# Designing a minibinder for a Streptomyces peptidoglycan binding-like protein

The target is a peptidoglycan binding-like domain-containing protein from Streptomyces.

Target sequence: MTAGLAAATLVAGLGITAATATPAAAASWCNTTIGLFTNGGDHNLAQIPAYNSSLNCITARGATSSAVGAIQRSLRYCHGRTSVAVDNNFGAITERELKVVQRQLGLDDDGVYGPNTRDRLRWRGSEGVCGTLP

Starting binder: MNLLEYMKSMGMSKKDMKEFLKYMKKKSLEMNREFYKEEGYSKKEIDKLIKKDSEELDKLRDSYIKEIEKQ

Predicted structure:
């Protein structure tokens, strides 16, 4: 598949042009979730990682929170990553499987959850539907 | 984006926003109970986790209501 090769090809242009946009870095680690309706399903409420009221948060290996649990449910139940346990602990398996899903979705596969990953993941919601955020 | 911006983008009035927060809490706890069952937690463990989840949601809800009222 071309995603990894395409990323390497784009970087091979000019090093300074690879500053094509520094992703907006979330300043805070996600510490909770908030409920939002997804695309698909009628009133499909999904729990989305948040730092207090902000959806612009990050989380990664070493975190323990309900936000991690939401990511783990997405990986396990919506993206087929059945080796991921939903235990709220962002460990090596969660990191590895997030990288796989990030690559499948055409994202940088850094194993770090942030707004770009948030917008592409399918989230398991209240109606049993896996949906994206609008 | 934050929760207030989301609720505004959905066309919610202040009344709608407060009702959504009530719905969100109720629904989140129901979902969490079912998720914990799927992961094999005992009833005792689930009750403890749900109590913790409810307390966290109450704290966040109080904060969100203050943001709504300041509009």
């Amino acid at each position: 598949m071309t995603a990894g090769l395409a990323a390497a090809t784009l970087v091979a242009g000019l090093g300074i042009t690879a500053a094509t946009a520094t992703p907006a870095a979330a300043a805070s680690w996600c510490n909770t979730t908030i409920g939002l309706f997804t695309n698909g399903g009628d009133h499909n409420l999904a729990q989305i990682p948040a730092y207090n009221s902000s959806l612009n948060c990050i989380t990664a290996r070493g975190a323990t929170s309900s936000a991690v649990g939401a990511i783990q449910r997405s990986l396990r139940y919506c993206h087929g990553r059945t080796s991921v346990a939903v235990d709220n602990n962002f460990g090596a398996i969660t990191e590895r499987e997030l990288k796989v899903v990030q690559r499948q979705l055409g994202l940088d596969d850094d194993g770090v959850y942030g707004p770009n990953t948030r917008d592409r993941l399918r989230w398991r919601g209240s109606e049993g539907v896996c949906g994206t955020l609008p | 984006m934050n929760l207030l911006e989301y609720m505004k983008s959905m066309g919610m009035s202040k009344k709608d926003m407060k009702e959504f927060l009530k719905y969100m809490k109720k629904k989140s706890l129901e979902m969490n109970r079912e998720f914990y069952k799927e992961e094999g937690y005992s009833k005792k463990e689930i009750d403890k986790l749900i109590k913790k989840d409810s307390e966290e949601l109450d704290k966040l809800r109080d904060s969100y209501i203050k943001e709504i009222e300041k509009q």

All structures and outcomes here are computed predictions, and none has been checked by experiment.

## Helices 2 and 3 and the target's strands

Problem: Leu57, in the binder's helix 3, has no steady contact with the target. How does L57Y fare?

Solution: It scores below the starting design. Tyr57 hydrogen-bonds to target Gln47, and binder Ser28 and Tyr64 gain hydrogen bonds too, so the new contacts do not explain the drop.

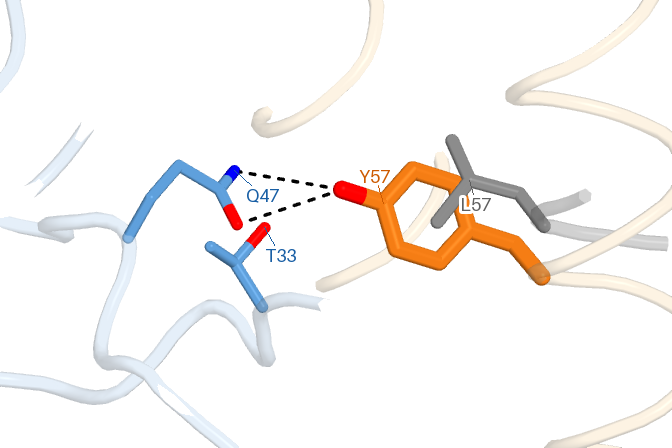
L57Y near target Thr33 and Gln47, with the old side chain gray, the new one orange and target residues blue. Here and below, any dashes link polar atoms that lie close in one sampled model; some don't hold up in repeat predictions, and the text doesn't count them.

Problem: In helix 2, Phe20 packs against target Phe37 and Leu45, and Met24 against Ile34 and Gly35. What does F20Q/M24V do?

Solution: The design ranks far lower, with no reliable placement on the target. A polar glutamine and a shorter valine probably cover this hydrophobic patch poorly, though their effects cannot be separated.

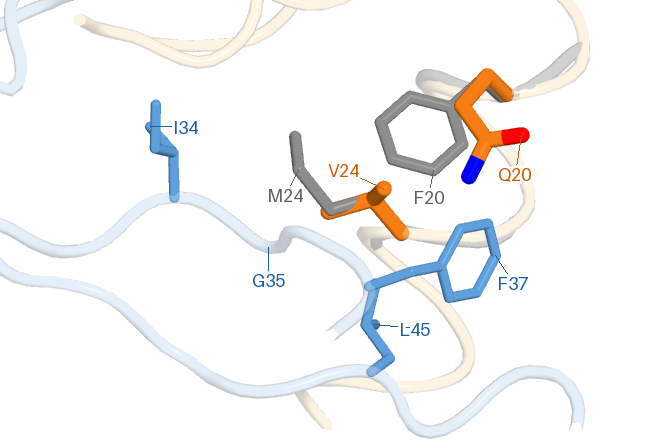
F20Q/M24V laid onto the earlier pose, with target Ile34, Gly35, Phe37 and Leu45.

Problem: What if F20W alone puts a larger ring where Phe20 meets target Phe37 and Leu45?

Solution: This is predicted to be strongly deleterious, and the binding mode becomes uncertain. Tryptophan is still aromatic, so the site may depend on phenylalanine's particular size and shape.

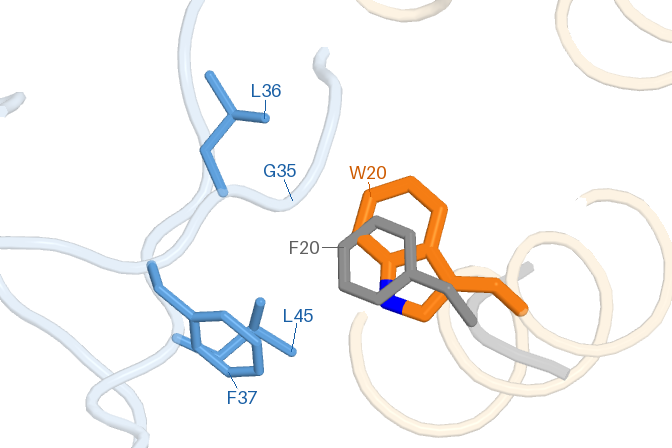
F20W beside target Gly35, Leu36, Phe37 and Leu45.

Problem: Leu60 in helix 3 rests on target Thr32. What follows from L60A?

Solution: It comes out far behind in the prediction, without a dependable pose. Alanine removes most of a hydrophobic side chain that may support both the interface and the packing between the binder's helices.

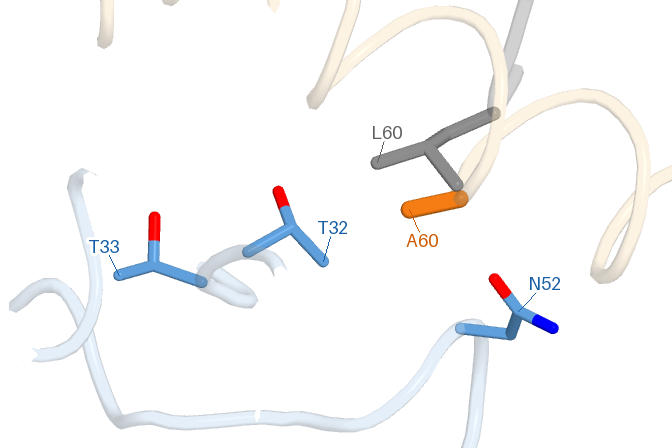
L60A with target Thr32, Thr33 and Asn52.

## Helix 2 from Gly35 to Tyr77 of the target

Problem: Binder Phe35 lies against target Arg73 and Arg124, while Glu39 hydrogen-bonds to Tyr77 and touches Val86. How does F35N/E39M compare?

Solution: It scores above the start and becomes the best design so far. The pose shifts: Asn35 still touches Arg73 and hydrogen-bonds to Gln47, while Met39 meets Asn88. Binder Met10 reaches target Pro134, Phe20 adds Leu36, and Tyr23 bonds to the backbone of His43, although Glu38 loses its salt bridge to Arg124. A small amide may suit this polar region and let the binder settle differently, but neither mutation is tested alone.

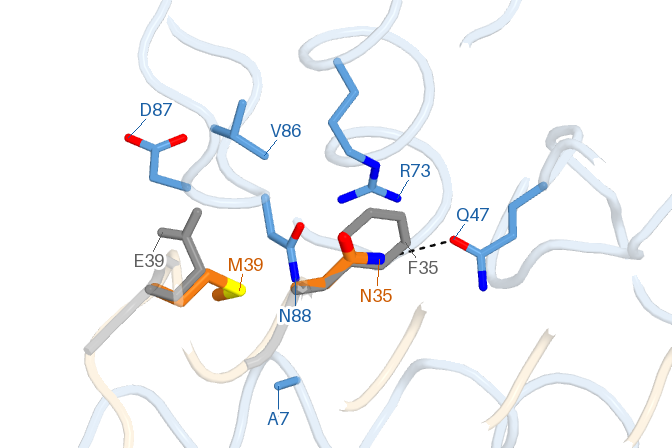
F35N/E39M with the old binder laid onto the new pose, near target Gln47, Arg73, Val86, Asp87 and Asn88.

Problem: With F35N/E39M carried forward, binder Met24 contacts target Gly35 and Leu45, and Tyr36 has no steady partner on the target. What is the effect of M24I/Y36V?

Solution: The pair is expected to hurt badly, and no trustworthy complex emerges. Both new residues branch close to the backbone, which can strain a helix, and Tyr36 may brace the binder's own fold. Either mutation could be responsible.

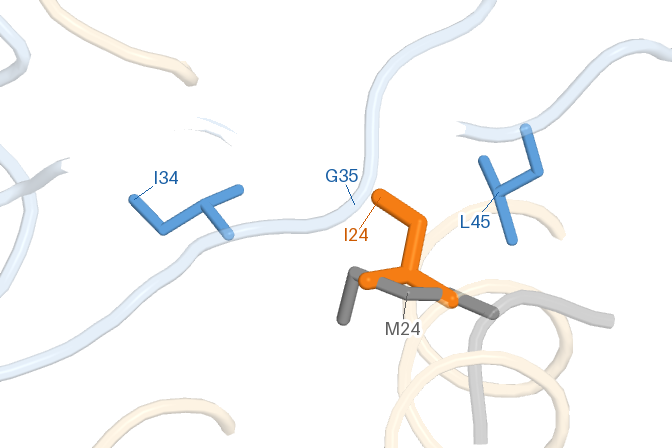
M24I beside target Ile34, Gly35 and Leu45.

Problem: Binder Met31 packs against target Gln47, Gly125 and Ser126, and Glu38 now touches and hydrogen-bonds to Tyr77. Where does M31N/E38V rank?

Solution: It ranks much lower than the best design so far, with its position unresolved. Asparagine lacks methionine's nonpolar reach and valine cannot keep the side-chain hydrogen bond, so two supports are probably lost together.

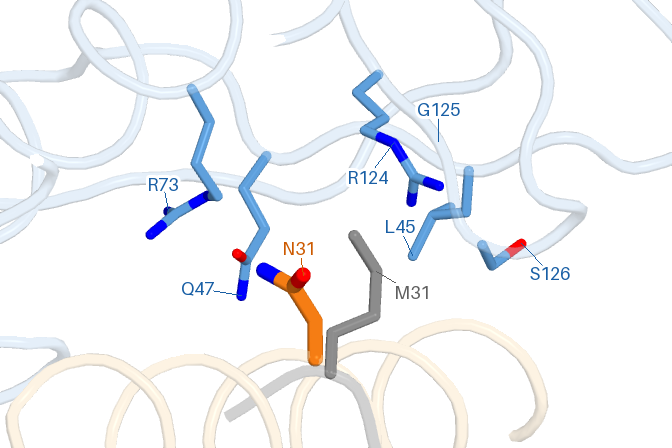
M31N laid onto the earlier pose, with target Leu45, Gln47, Arg73 and Arg124 to Ser126.

## The surface around target Ile34, Gln47 and Ser53

Problem: Asp53, in the binder's helix 3, makes no lasting target contact. What happens with D53I?

Solution: The design scores far below the best so far. Ile53 packs against target Ile34 and Ser53, but in a different pose. A new hydrophobic spot may draw the binder into a poorer arrangement, or the aspartate may matter to its fold.

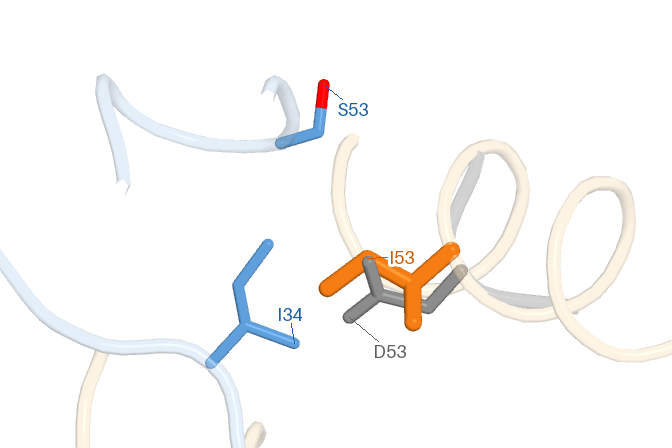
D53I with the old binder laid onto the new pose, beside target Ile34 and Ser53.

Problem: Asn2, in the binder's N-terminal loop, only grazes target Ser53 and Ser54, and binder Asp53 has no steady contact. What does N2Y/D53F bring?

Solution: It is predicted to be highly deleterious, leaving no credible docking. This fits the idea that binder position 53 is better left polar, although N2Y may contribute.

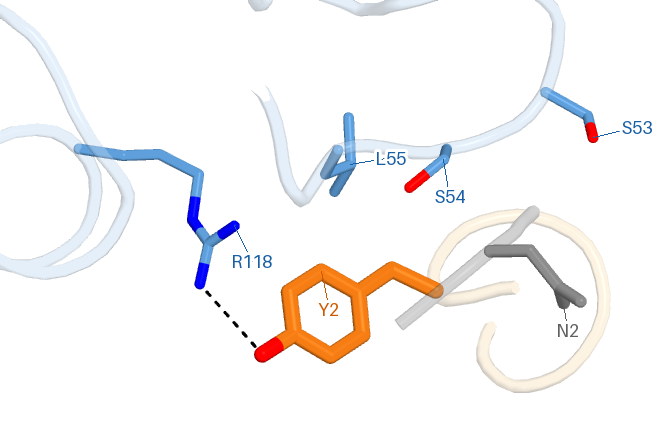
N2Y near target Ser53, Ser54, Leu55 and Arg118.

Problem: Tyr6 in helix 1 lies on target Leu36 and hydrogen-bonds to the backbone of Phe37, while binder Leu60 currently lacks a steady contact. How does Y6L/L60Q do?

Solution: It falls far behind in the prediction, and the pose is uncertain. Leucine cannot make the tyrosine's side-chain hydrogen bond. Glutamine, like alanine earlier, also reduces hydrophobic bulk at position 60, so both mutations are plausible causes.

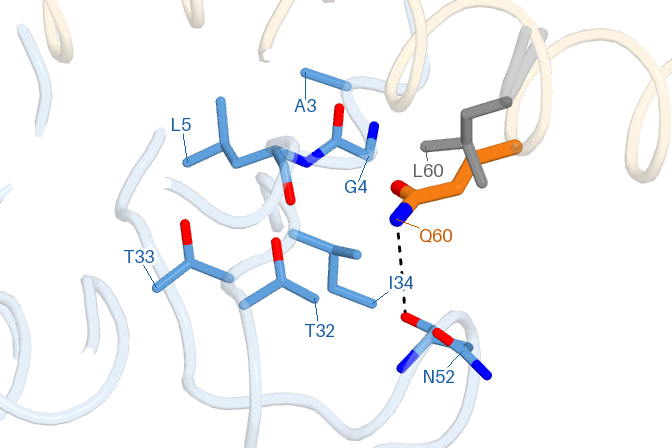
L60Q with nearby target residues including Thr32, Thr33, Ile34 and Asn52.

Problem: Binder Asn32 and Asn35 both hydrogen-bond to target Gln47, and Asn35 also touches Arg73. What comes of lengthening them with N32Q/N35E?

Solution: The result ranks far lower and has no well-defined binding mode. An extra methylene in each may misplace the groups that meet Gln47. Any attraction between glutamate and Arg73 appears insufficient to compensate.

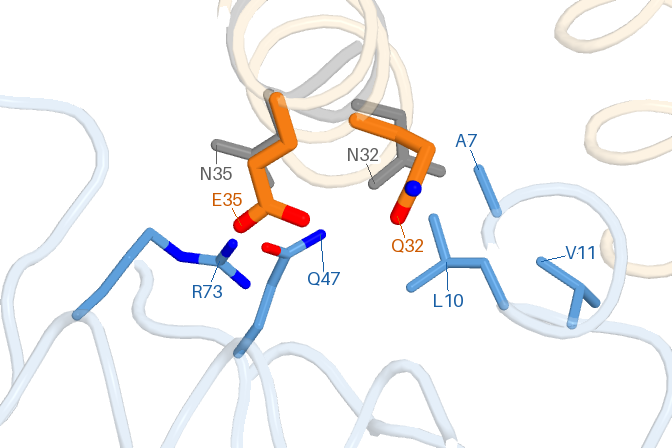
N32Q/N35E laid onto the earlier pose, with target residues including Gln47 and Arg73.

Problem: Binder Leu3 packs against target Ile34 and forms a backbone hydrogen bond with Ser53. How does L3M compare?

Solution: It is expected to hurt. Met3 keeps the Ile34 contact but loses the backbone bond, while binder Phe20 loses Leu36 and Tyr64 loses its hydrogen bond to Ser53. Branched leucine may hold this corner in register better than flexible methionine.

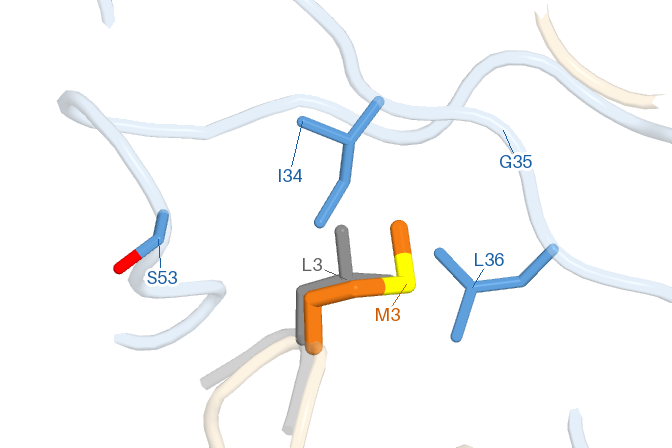
L3M beside target Ile34, Gly35, Leu36 and Ser53.

Problem: Tyr64 in helix 3 touches and hydrogen-bonds to target Ser53. What does Y64Q do?

Solution: It is predicted to be beneficial and joins F35N/E39M in the best design so far. Gln64 only brushes Ser53, but binder Leu60 now packs against target Ile34, Met1 against Leu55 and Met31 against Leu45. Binder Tyr23 loses its bond to His43, and Lys27 a salt bridge to Glu127. Removing the ring may let the nonpolar side chains seat more closely.

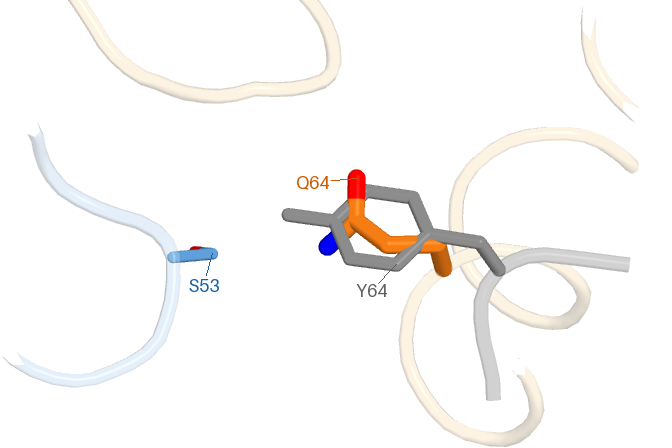
Y64Q next to target Ser53.

## The middle of helix 2 and neighbouring contacts

Problem: In the F35N/E39M/Y64Q design, Met24 touches target Gly35, and Lys27 lies along Leu45 and Ser126. What is the outcome of M24I/K27I?

Solution: The pair is predicted to be neutral and is not kept. Both isoleucines pack against Leu45, while binder Met31 loses that contact and Phe20 loses Leu36, so gains and losses may cancel. Tolerance of Ile24 here points toward Y36V as the earlier difficulty, though the surrounding sequence differs.

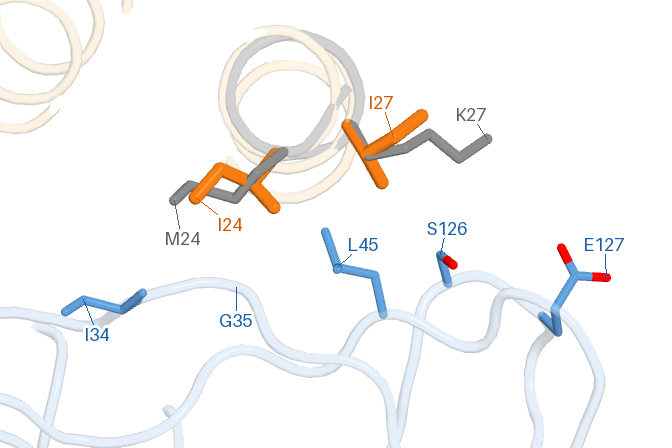
M24I/K27I with target Ile34, Gly35, Leu45, Ser126 and Glu127.

Problem: Binder Tyr6 now contacts target Pro134 as well as Leu36 and the Phe37 backbone, and Glu38 hydrogen-bonds to Tyr77. How does Y6H/E38R fare?

Solution: It scores well below the best design so far and cannot be placed reliably. Histidine may be too short to replace tyrosine, and arginine brings positive charge toward a region containing target Arg73 and Arg124. Either could account for the drop.

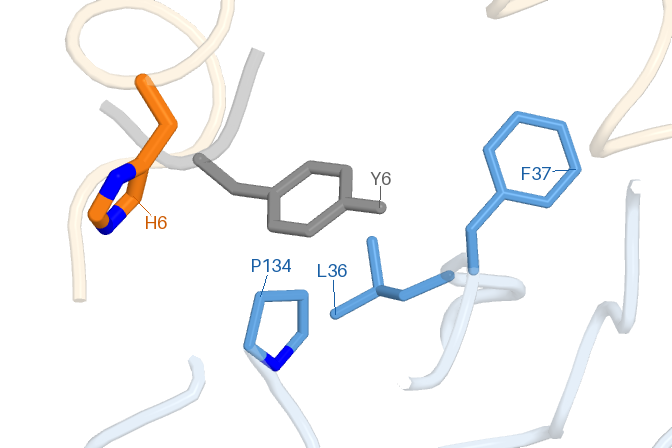
Y6H laid onto the earlier pose, with target Leu36, Phe37 and Pro134.

Problem: Binder Met31 spans target Leu45, Gln47, Gly125 and Ser126, and Tyr6 holds Leu36, Phe37 and Pro134. What about Y6F/M31A?

Solution: This design comes out far behind, with no convincing pose. Phenylalanine keeps the ring but lacks the hydroxyl that bonds to Phe37, and alanine probably leaves a gap between target strands. The two losses cannot be weighed separately.

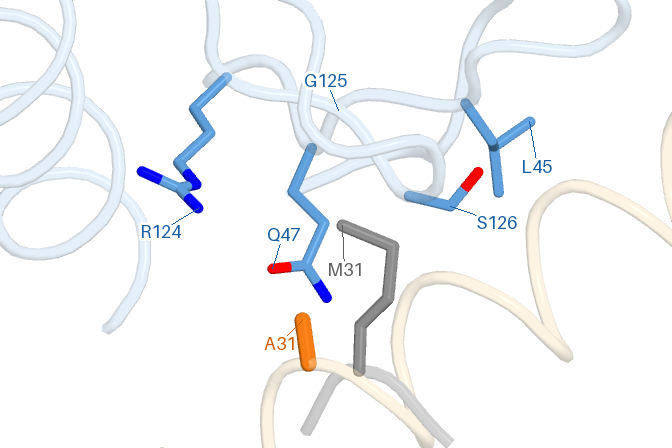
M31A laid onto the earlier pose, with target Leu45, Gln47 and Arg124 to Ser126.

Problem: Glu30 in helix 2 has no steady contact with the target. What does E30Y change?

Solution: It is expected to hurt greatly, and the complex becomes uncertain. Interface contacts offer no explanation, though the glutamate might help stabilize this lysine-rich helix.

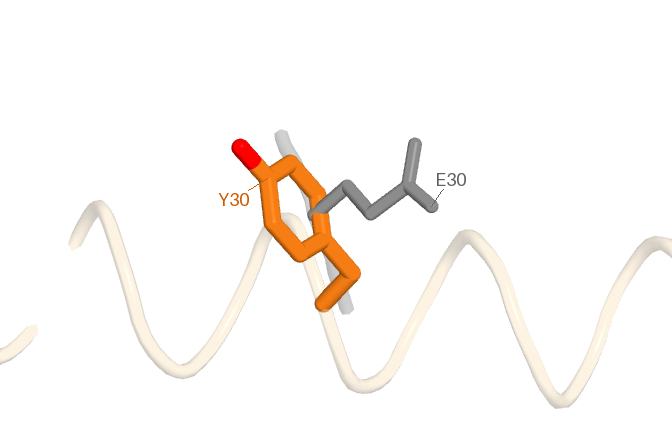
E30Y, with no target residue close enough to be drawn.

Problem: Binder Ser28 lightly touches target Gly35, Leu45 and Gln47. How does S28Y rank?

Solution: It ranks about level with the best design so far and is not adopted. Tyr28 hydrogen-bonds to the side chain and backbone of Thr33 and packs against Thr33, Ile34 and Gln47. Binder Met24 gains Leu45 and Lys27 regains Glu127, but Phe20 loses Leu36, Lys27 loses Leu45 and Leu60 loses Ile34. The ring seems to trade existing contacts for new ones.

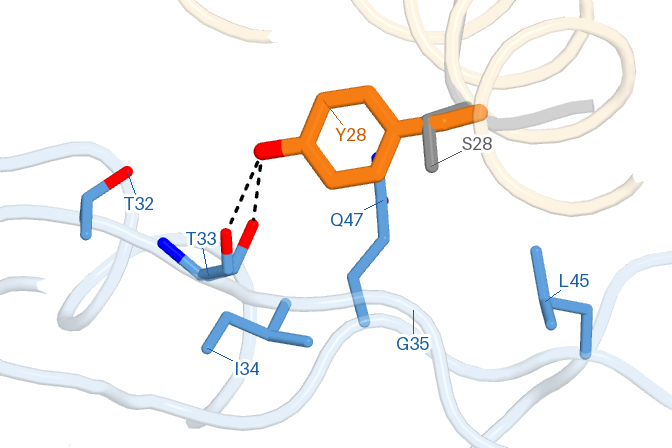
S28Y with target Thr32 to Gly35, Leu45 and Gln47.

## What this target wants from a binder

The best design overall carries F35N/E39M/Y64Q. It ranks far higher than the start, and its interface is predicted with confidence.

Final binder: MNLLEYMKSMGMSKKDMKEFLKYMKKKSLEMNRENYKEMGYSKKEIDKLIKKDSEELDKLRDSQIKEIEKQ

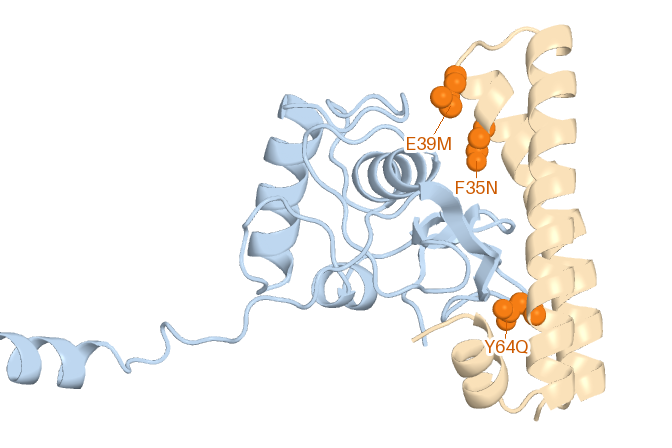
The final complex, with the target pale blue, the binder pale orange and side chains that differ from the start as orange spheres.

The predictions favor nonpolar packing across the target's strands: binder Phe20 on Leu36, Phe37 and Leu45, with Tyr23 beside it, and Leu3 and Leu60 on Ile34. Single mutations support keeping Leu3, Phe20 and Leu60. Evidence from paired mutations also favors a long, nonpolar Met31 between Leu45 and Ser126, and Tyr6 for its ring and its hydrogen bond to the Phe37 backbone.

On the polar side, the preferred arrangement has short amides at binder positions 32 and 35 bonding to target Gln47, Glu38 bonding to Tyr77, and Met39 near Asp87. Glutamine suits position 64 better than tyrosine. Positions 24 and 27 together accept isoleucine, and position 28 accepts tyrosine, without a predicted gain.

The predictions argue against enlarging Phe20, shortening Leu60, lengthening both asparagines, or placing bulky hydrophobic or aromatic residues at binder positions 30, 53 and 57. They favor a good fit of the whole binder over extra contacts at any one residue.